The target is an actinomycete tRNA 2-thiouridine synthesizing protein A/cysteine desulfurase, or possibly one domain of it: MSAPAPDLELDCRDLRCPRPVIELARHLAEVPVGGVLAVVATDVAARTDVPAWCRMRGQEFLGEDAADDGAPRYLVRRLS

The starting binder is an antibody Fv: VH: QITLKESGPTLVKPTQTLTLTCTVSGFSLTSANVHWIRQPPGKALEWLGVIAVLDVKYYNAAFMSRLTITKDNSKNQVVLTMNNMDPVDTATYYCARSQPLSFYLDYWGQGTLVTVSS VL: DIQMTQSPSSLSASVGDRVTITCKASQDILEFVAWYQQKPGKAPKLLIYDASSRETGVPDRFSGSGYGTDFTFTISSLQPEDIATYFCQQHFDILLTFGQGTKLEIK

Predicted complex (target, then binder):
């Protein structure tokens, strides 16, 4: 499994829904179009929320991998 | 037209289990979240919990030990079950909708008053 | 949990007055506050979300502002039908919390 290295990684550990997607939305513009933003989140809702956010906002969900400590990490490509 | 309607008993004795049903129309439970909120007479609104589109559930910690929210997408119903009712649980109970990923409540049911008394 | 402290608890104003209600969050919640109107015997109705966005069909006299911890809800010219209790609610965290309410009466 390989995903591109992120241009920005957001630490959303211990943040409860909807805060990880709030952080995603606030910081997406800090990566260039075509760039990758990673969201590290421990709330189980993020597994469904990040893909749903991508669908609603026209961005690309690239998949889930793990951060250095094993926490779930969700990868988003900025399309606009 | 989006609507929500609460139904169930209006009088419950202490220690009994309350079961309320929220019947929705004009939207699919696969496309929106449904929350339960209560309001004791003359008091502030108190959020109880939510069931989201993929059955992810969150509960107010104060009620978590005696509260269950379930849904049946095919029946357009969301069910609140609250065990061990006490007179302090007397309140108007509402169900309300939020869109996915948003948690402001854009449509509310009319509410149902539940009185808990011996 | 995020506490929402609302003031005043009640107020009385005349038709045509500008009415202001405030809500203070116990922590930074960015813009994620909603305001509701509740008429006697009725369910709350959403007026404002994201601090300043007016819900569809809500008259222009209702507005909101704020960011961070301090939020304001304003009725620019009070109408007789605006008699209600008004609530703020944070939607920054899924564990939703409401202000205690402001009862608005017309003299």
């Amino acid at each position: 499994m390989s995903a591109p290295a992120p241009d920005l990684e957001l630490d959303c550990r211990d943040l409860r829904c909807p805060r990880p997607v709030i952080e995603l939305a606030r910081h997406l513009a800090e990566v260039p179009v075509g760039g990758v933003l990673a969201v590290v989140a421990t709330d189980v809702a993020a597994r469904t929320d990040v893909p749903a956010w991508c669908r609603m906002r026209g961005q690309e969900f690239l998949g889930e991998d793990a951060a250095d400590d094993g926490a779930p990490r969700y990868l988003v490509r900025r399309l606009s | 037209q989006i609507t929500l309607k609460e139904s169930g008993p209006t009088l419950v004795k202490p220690t009994q289990t309350l079961t309320l049903t929220c019947t929705v129309s004009g939207f699919s439970l696969t496309s929106a979240n449904v929350h339960w909120i209560r309001q004791p007479p003359g008091k502030a609104l108190e959020w109880l919990g939510v069931i989201a589109v993929l059955d992810v559930k969150y509960y107010n910690a104060a009620f978590m030990s005696r509260l269950t929210i379930t849904k049946d997408n095919s029946k357009n119903q969301v069910v609140l079950t609250m065990n061990n009712m006490d007179p302090v649980d007397t309140a108007t109970y509402y169900c309300a909708r939020s869109q996915p990923l948003s948690f402001y409540l854009d449509y509310w049911g009319q509410g149902t008053l539940v009185t808990v008394s011996s | 949990d995020i506490q929402m402290t609302q003031s005043p608890s009640s107020l009385s104003a005349s038709v045509g007055d500008r009415v202001t209600i405030t809500c203070k969050a116990s922590q930074d919640i960015l813009e994620f506050v909603a305001w509701y109107q509740q008429k006697p015997g009725k369910a709350p109705k959403l007026l404002i979300y994201d601090a300043s966005s007016r819900e569809t069909g809500v008259p222009d006299r209702f507005s909101g502002s704020g960011y961070g911890t301090d939020f304001t809800f304003t009725i620019s010219s009070l109408q007789p039908e605006d008699i209600a209790t008004y609530f703020c609610q944070q939607h920054f965290d899924i564990l939703l919390t409401f202000g205690q309410g402001t009862k608005l009466e017309i003299k």

The site on the target takes in a loop from Arg16 to Pro18, the helical residues Arg19, Ile22, Glu23 and Arg26, and a mostly helical stretch from Asp43 to Met56. Numbering runs sequentially along each chain, without an antibody scheme. Every structure and outcome here is computed rather than measured. Each candidate is made from, and compared with, the best design so far: the incumbent.

## Candidate 1: light-chain F32Y

Light-chain Phe32, in CDR-L1, rests against the target's Ile22. If F32Y goes into the binder, is the complex more or less stable?

Prediction: Less stable. No reliable pose emerges to show the new contacts. Perhaps the added hydroxyl is unwelcome beside a nonpolar side chain.

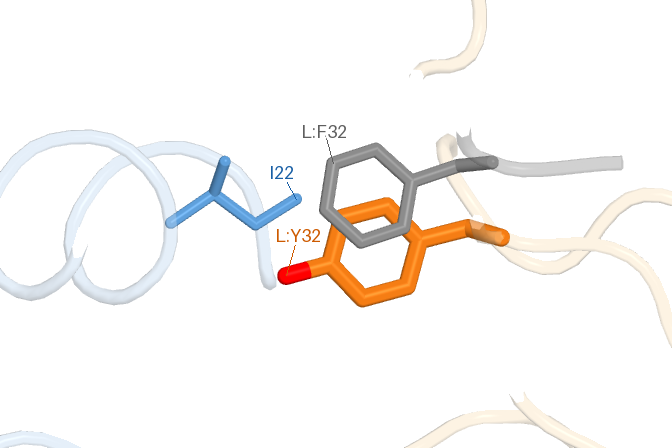
Light-chain F32Y beside the target's Ile22, with the old side chain gray, the new one orange and the target blue. Here and below, any dashes link polar atoms that lie close in one sampled model; some don't hold up in repeat predictions, and the text doesn't count them.

## Candidate 2: light-chain H91L

Light-chain His91, in CDR-L3, only grazes the target's Pro18. How does H91L alter recognition of the target?

Prediction: Recognition worsens greatly. The binder cannot be placed with confidence. So faint a contact hardly explains the loss; the histidine may instead support the surrounding loops.

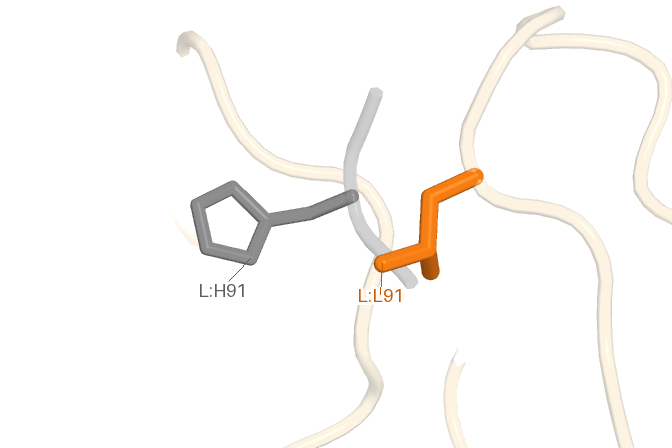
Light-chain H91L, with no target residue near enough to draw.

## Candidate 3: heavy-chain Y58M + light-chain I94V

Heavy-chain Tyr58 lies against the target's Arg16 and Asp43, hydrogen-bonding to the latter. Light-chain Ile94 touches the target's Arg16 and Cys17, with a backbone-to-backbone hydrogen bond to Cys17. Does the double mutant bind better or worse than the incumbent?

Prediction: Far worse. Its pose is uncertain. Methionine lacks the ring and hydroxyl, and valine offers less surface, but neither mutation can be blamed alone.

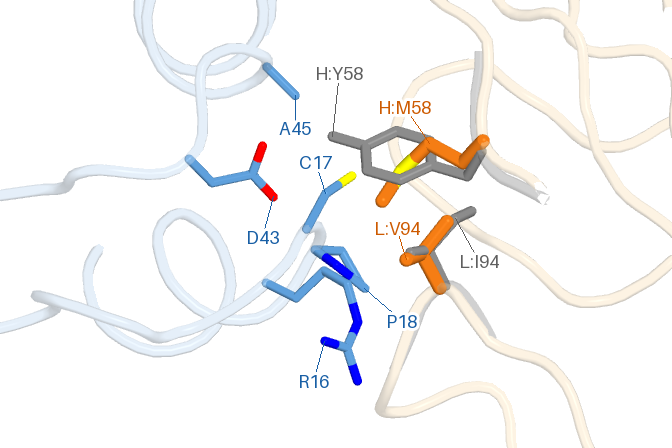
Heavy-chain Y58M + light-chain I94V, laid onto the earlier pose, with the target's Arg16, Cys17 and Asp43.

## Candidate 4: heavy-chain L54V

Heavy-chain Leu54, in CDR-H2, leans on the target's Thr48. Does L54V compromise binding?

Prediction: No, it strengthens it, and this candidate becomes the incumbent. Valine still meets Thr48, so the contacts do not explain the gain. A shorter, less flexible side chain may settle there more easily.

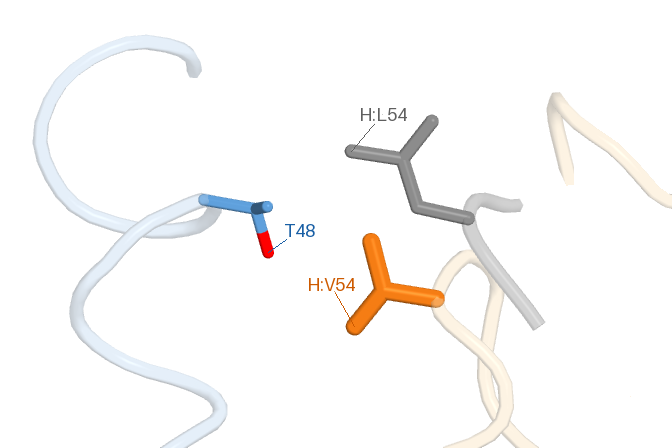
Heavy-chain L54V beside the target's Thr48.

## Candidate 5: light-chain F92Y

Light-chain Phe92, in CDR-L3, lies across the target's Arg19 and Ile22. Does F92Y affect binding?

Prediction: It seems to: binding improves, and the mutation is kept. Tyrosine preserves both contacts and adds a hydrogen bond to Arg19, the likely source of the gain. The same swap that hurts at light-chain position 32 finds a polar partner here.

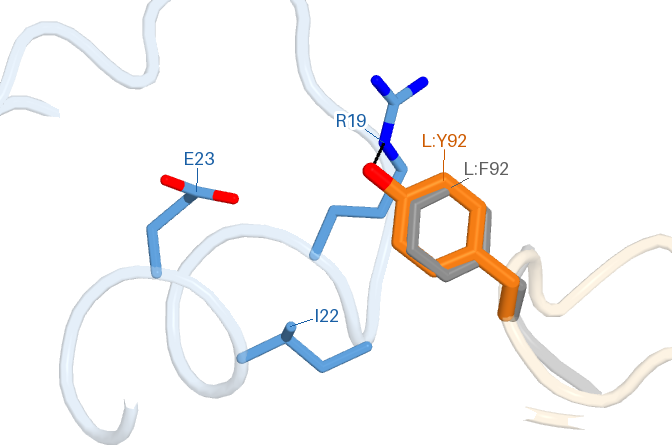
Light-chain F92Y with the target's Arg19, Ile22 and Glu23.

## Candidate 6: light-chain L95W

Light-chain Leu95, in CDR-L3, touches the target's Arg16. With L95W, is the complex more or less stable?

Prediction: Much less stable. Tryptophan still reaches Arg16, but heavy-chain Tyr58 trades that residue for the target's Ala45, and light-chain Tyr92 loses its hydrogen bond to Arg19. The bulky ring probably crowds its neighbours out of position.

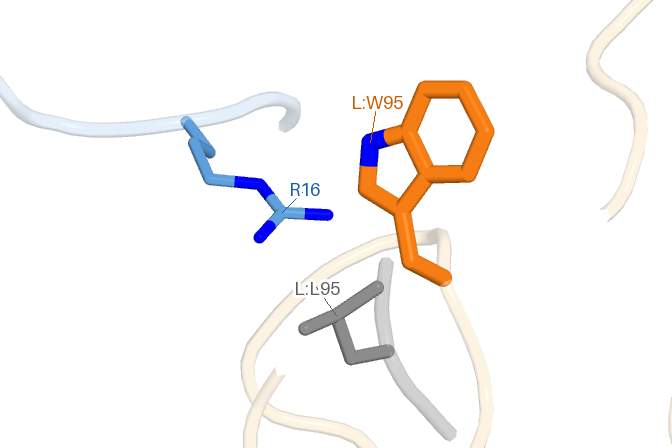
Light-chain L95W beside the target's Arg16.

## Candidate 7: light-chain L30D

Light-chain Leu30, in CDR-L1, sits against the target's Arg26. What does L30D do to recognition?

Prediction: Recognition worsens sharply. Aspartate forms salt bridges with the target's Arg19 and Arg26, yet heavy-chain Tyr58 loses the target's Arg16, and heavy-chain Leu101 loses the target's Ala52 and Trp53. The new charge pairs may draw the binder away from more valuable packing.

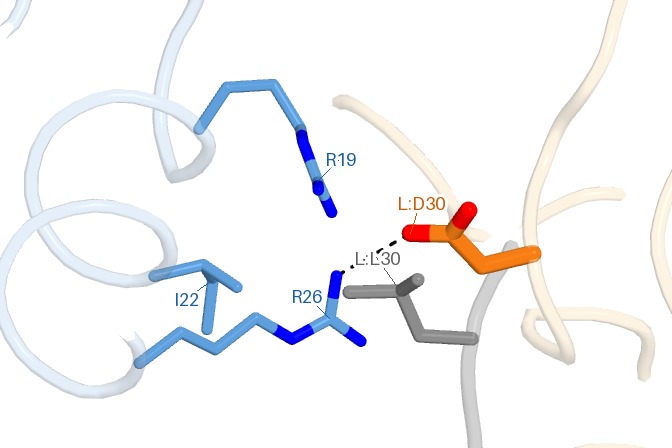
Light-chain L30D with the target's Arg19, Ile22 and Arg26.

## Candidate 8: heavy-chain F103W

Heavy-chain Phe103, in CDR-H3, covers the target's Cys17 and Pro18. Suppose you are thinking of ordering F103W: does it bind better or worse than the incumbent?

Prediction: Better, and it takes over as incumbent. Tryptophan meets the same residues, and its broader ring may cover them more fully.

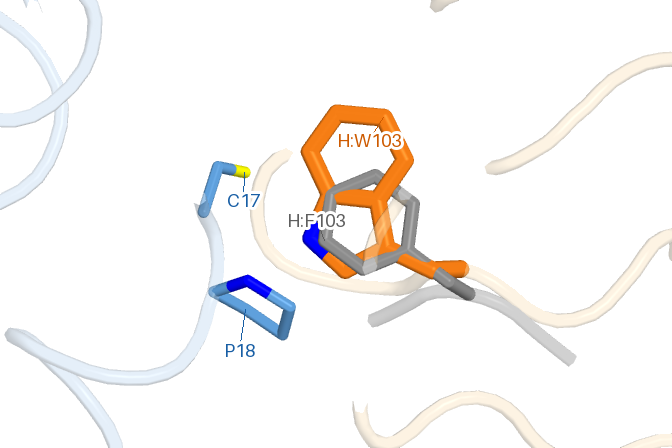
Heavy-chain F103W with the target's Cys17 and Pro18.

## Candidate 9: heavy-chain W103G

Heavy-chain Trp103 now rests on the target's Cys17 and Pro18. Does W103G compromise binding?

Prediction: Yes, severely, so tryptophan stays. Glycine makes no lasting contact with the target. Removing the side chain presumably leaves this patch uncovered and may loosen CDR-H3.

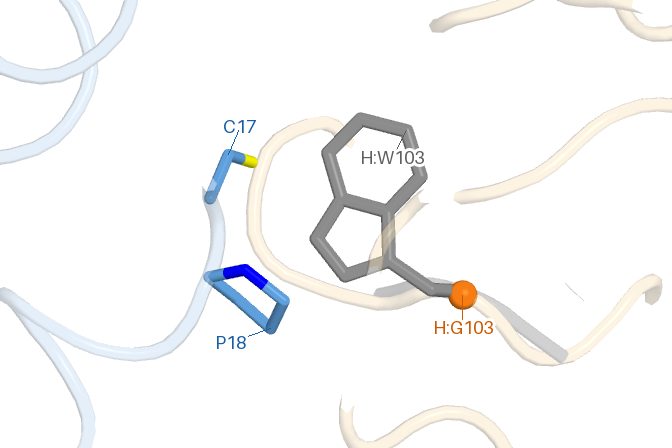
Heavy-chain W103G with the target's Cys17 and Pro18.

## Candidate 10: heavy-chain A52N + W103H

Heavy-chain Ala52, in CDR-H2, has no consistent partner on the target, while heavy-chain Trp103 covers the target's Cys17 and Pro18. Does A52N + W103H affect binding?

Prediction: It appears to: binding improves, and both mutations carry forward. Histidine keeps the contacts with a smaller ring, and asparagine just brushes the target's Ala45. Neither is tried alone, so the credit belongs to the pair.

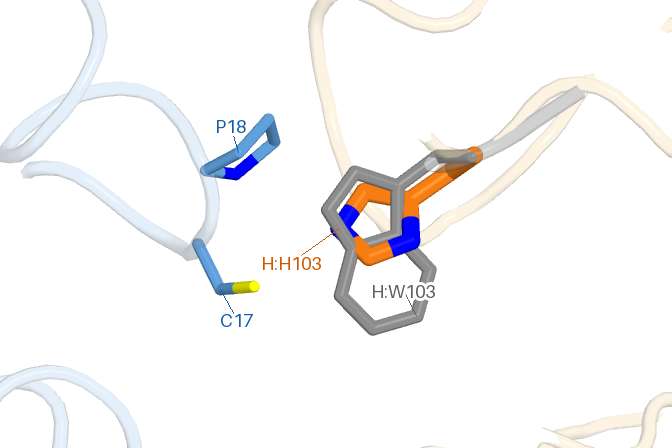
Heavy-chain W103H with the target's Cys17 and Pro18.

## Candidate 11: light-chain Y92R

Light-chain Tyr92 touches the target's Ile22 and Arg19, hydrogen-bonding to the arginine. Does Y92R make the complex more or less stable?

Prediction: Far less stable. There is no dependable pose to inspect. A plausible cause is the loss of the aromatic ring, compounded by a positive charge placed beside Arg19.

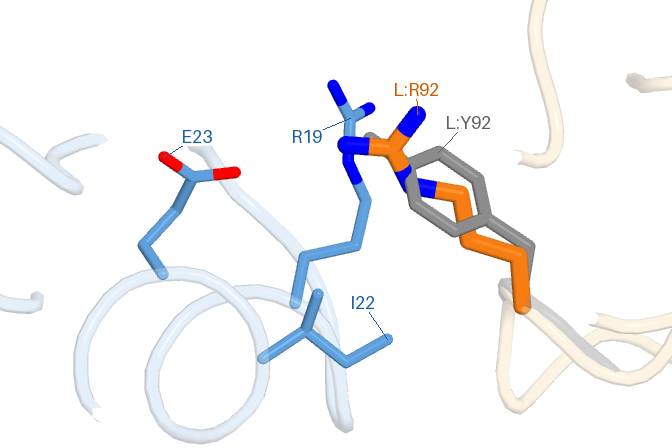
Light-chain Y92R, laid onto the earlier pose, with the target's Arg19, Ile22 and Glu23.

## Candidate 12: light-chain I94P

Light-chain Ile94, in CDR-L3, nestles against the target's Arg16 and Cys17, and its backbone hydrogen-bonds to that of Cys17. How does I94P alter recognition?

Prediction: Recognition becomes much worse. Proline touches both residues, but the hydrogen bond is gone. Heavy-chain His103 also loses Cys17, while light-chain Asp93 gains a salt bridge to the target's Arg19. Proline has no amide hydrogen and restricts the backbone, which probably spoils the pairing of the loops.

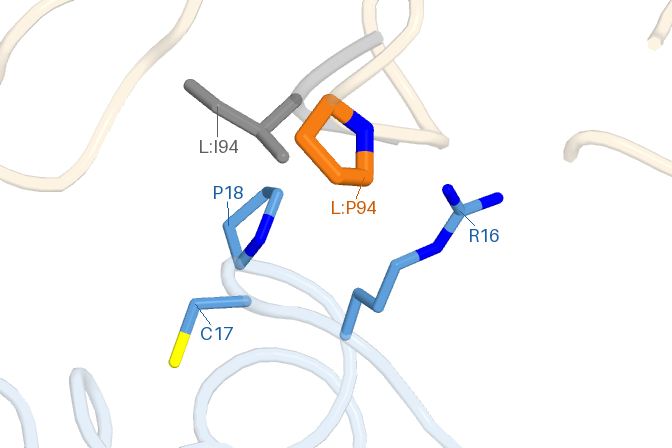
Light-chain I94P with the target's Arg16, Cys17 and Pro18.

## Candidate 13: heavy-chain Y58K

Heavy-chain Tyr58, in CDR-H2, spans the target's Arg16 and Asp43, with a hydrogen bond to the aspartate. Does Y58K bind better or worse than the incumbent?

Prediction: Worse. Lysine forms a salt bridge with Asp43 but gives up Arg16, and heavy-chain His103 loses the target's Cys17. The charge pair apparently cannot replace the ring's packing.

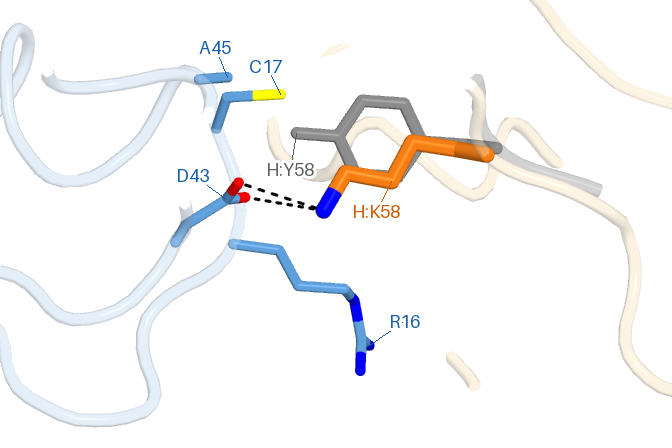
Heavy-chain Y58K with the target's Arg16, Cys17, Asp43 and Ala45.

## Candidate 14: light-chain F32V + I94D

Light-chain Phe32 meets the target's Ile22, and light-chain Ile94 holds the target's Arg16 and Cys17, the latter also through its backbone. Does F32V + I94D compromise binding?

Prediction: Yes, badly. No trustworthy pose results. Both mutations remove nonpolar surface from contact positions, a likely cause, though their shares cannot be separated.

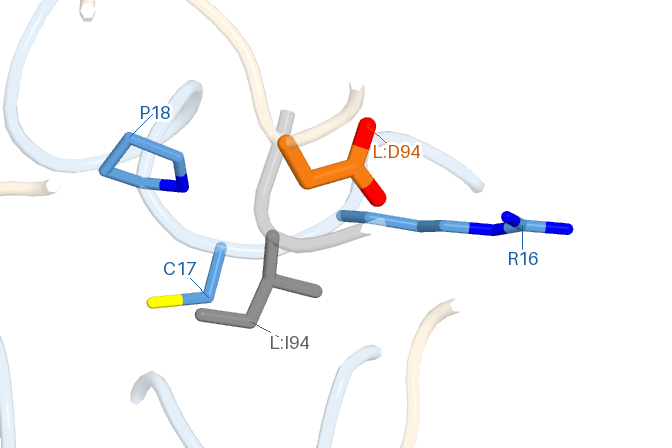
Light-chain I94D with the target's Arg16, Cys17 and Pro18.

## Candidate 15: light-chain D93R

Light-chain Asp93, in CDR-L3, forms a salt bridge with the target's Arg16. Does D93R affect binding?

Prediction: It seems to: binding weakens greatly. The new arginine finds no steady partner, and the binder adopts a different pose. Reversing the charge probably turns attraction to Arg16 into repulsion.

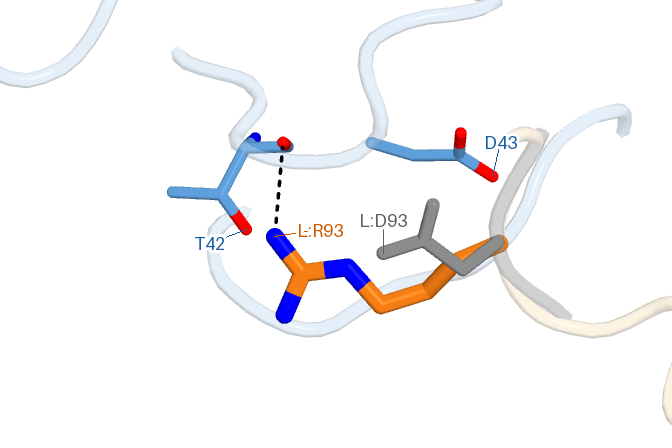
Light-chain D93R, with the old binder laid onto the new pose, near the target's Thr42 and Asp43.

## What this target wants

The best design overall is candidate 10, which is predicted to bind far better than the start. It differs from the start by heavy-chain A52N + L54V + F103H and light-chain F92Y.

Its sequence is: VH: QITLKESGPTLVKPTQTLTLTCTVSGFSLTSANVHWIRQPPGKALEWLGVINVVDVKYYNAAFMSRLTITKDNSKNQVVLTMNNMDPVDTATYYCARSQPLSHYLDYWGQGTLVTVSS VL: DIQMTQSPSSLSASVGDRVTITCKASQDILEFVAWYQQKPGKAPKLLIYDASSRETGVPDRFSGSGYGTDFTFTISSLQPEDIATYFCQQHYDILLTFGQGTKLEIK

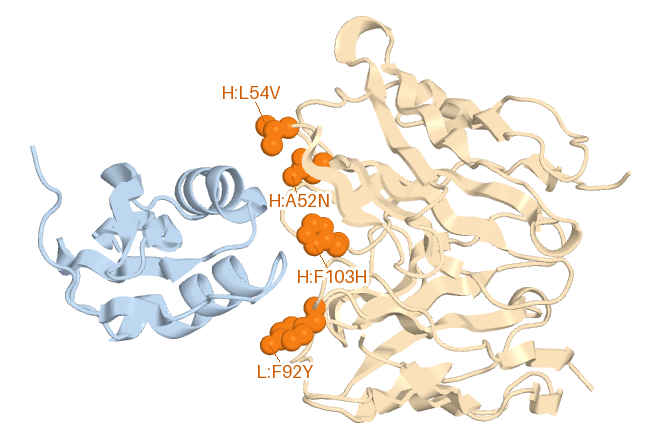
The whole final complex, target pale blue and binder pale orange, with side chains that differ from the start as orange spheres.

The predictions favor a close fit around the target's loop from Arg16 to Pro18. On the light chain, that means an acidic Asp93 facing Arg16, a nonpolar Ile94 whose backbone can pair with Cys17, and a moderately sized Leu95, with His91 preferred to leucine. On the heavy chain, it means a ring at position 103: tryptophan outranks phenylalanine, and histidine does better still when accompanied by heavy-chain Asn52.

Around that loop, they favor tyrosine where it can both pack and hydrogen-bond, at heavy-chain 58 against the target's Asp43 and light-chain 92 against its Arg19. Nonpolar side chains are preferred at light-chain Leu30 and Phe32 and heavy-chain Val54. In the final model, heavy-chain Val56 also meets the target's Val44, and heavy-chain Leu101 meets its Asp49, Ala52, Trp53 and Met56, though no candidate tests either position.

The predictions disfavor arginine at light-chain 92 or 93, proline at light-chain 94, tryptophan's bulk at light-chain 95 and glycine at heavy-chain 103. They also disfavor trading packing for salt bridges: at light-chain 30 and heavy-chain 58 the charge pairs form, yet predicted binding falls.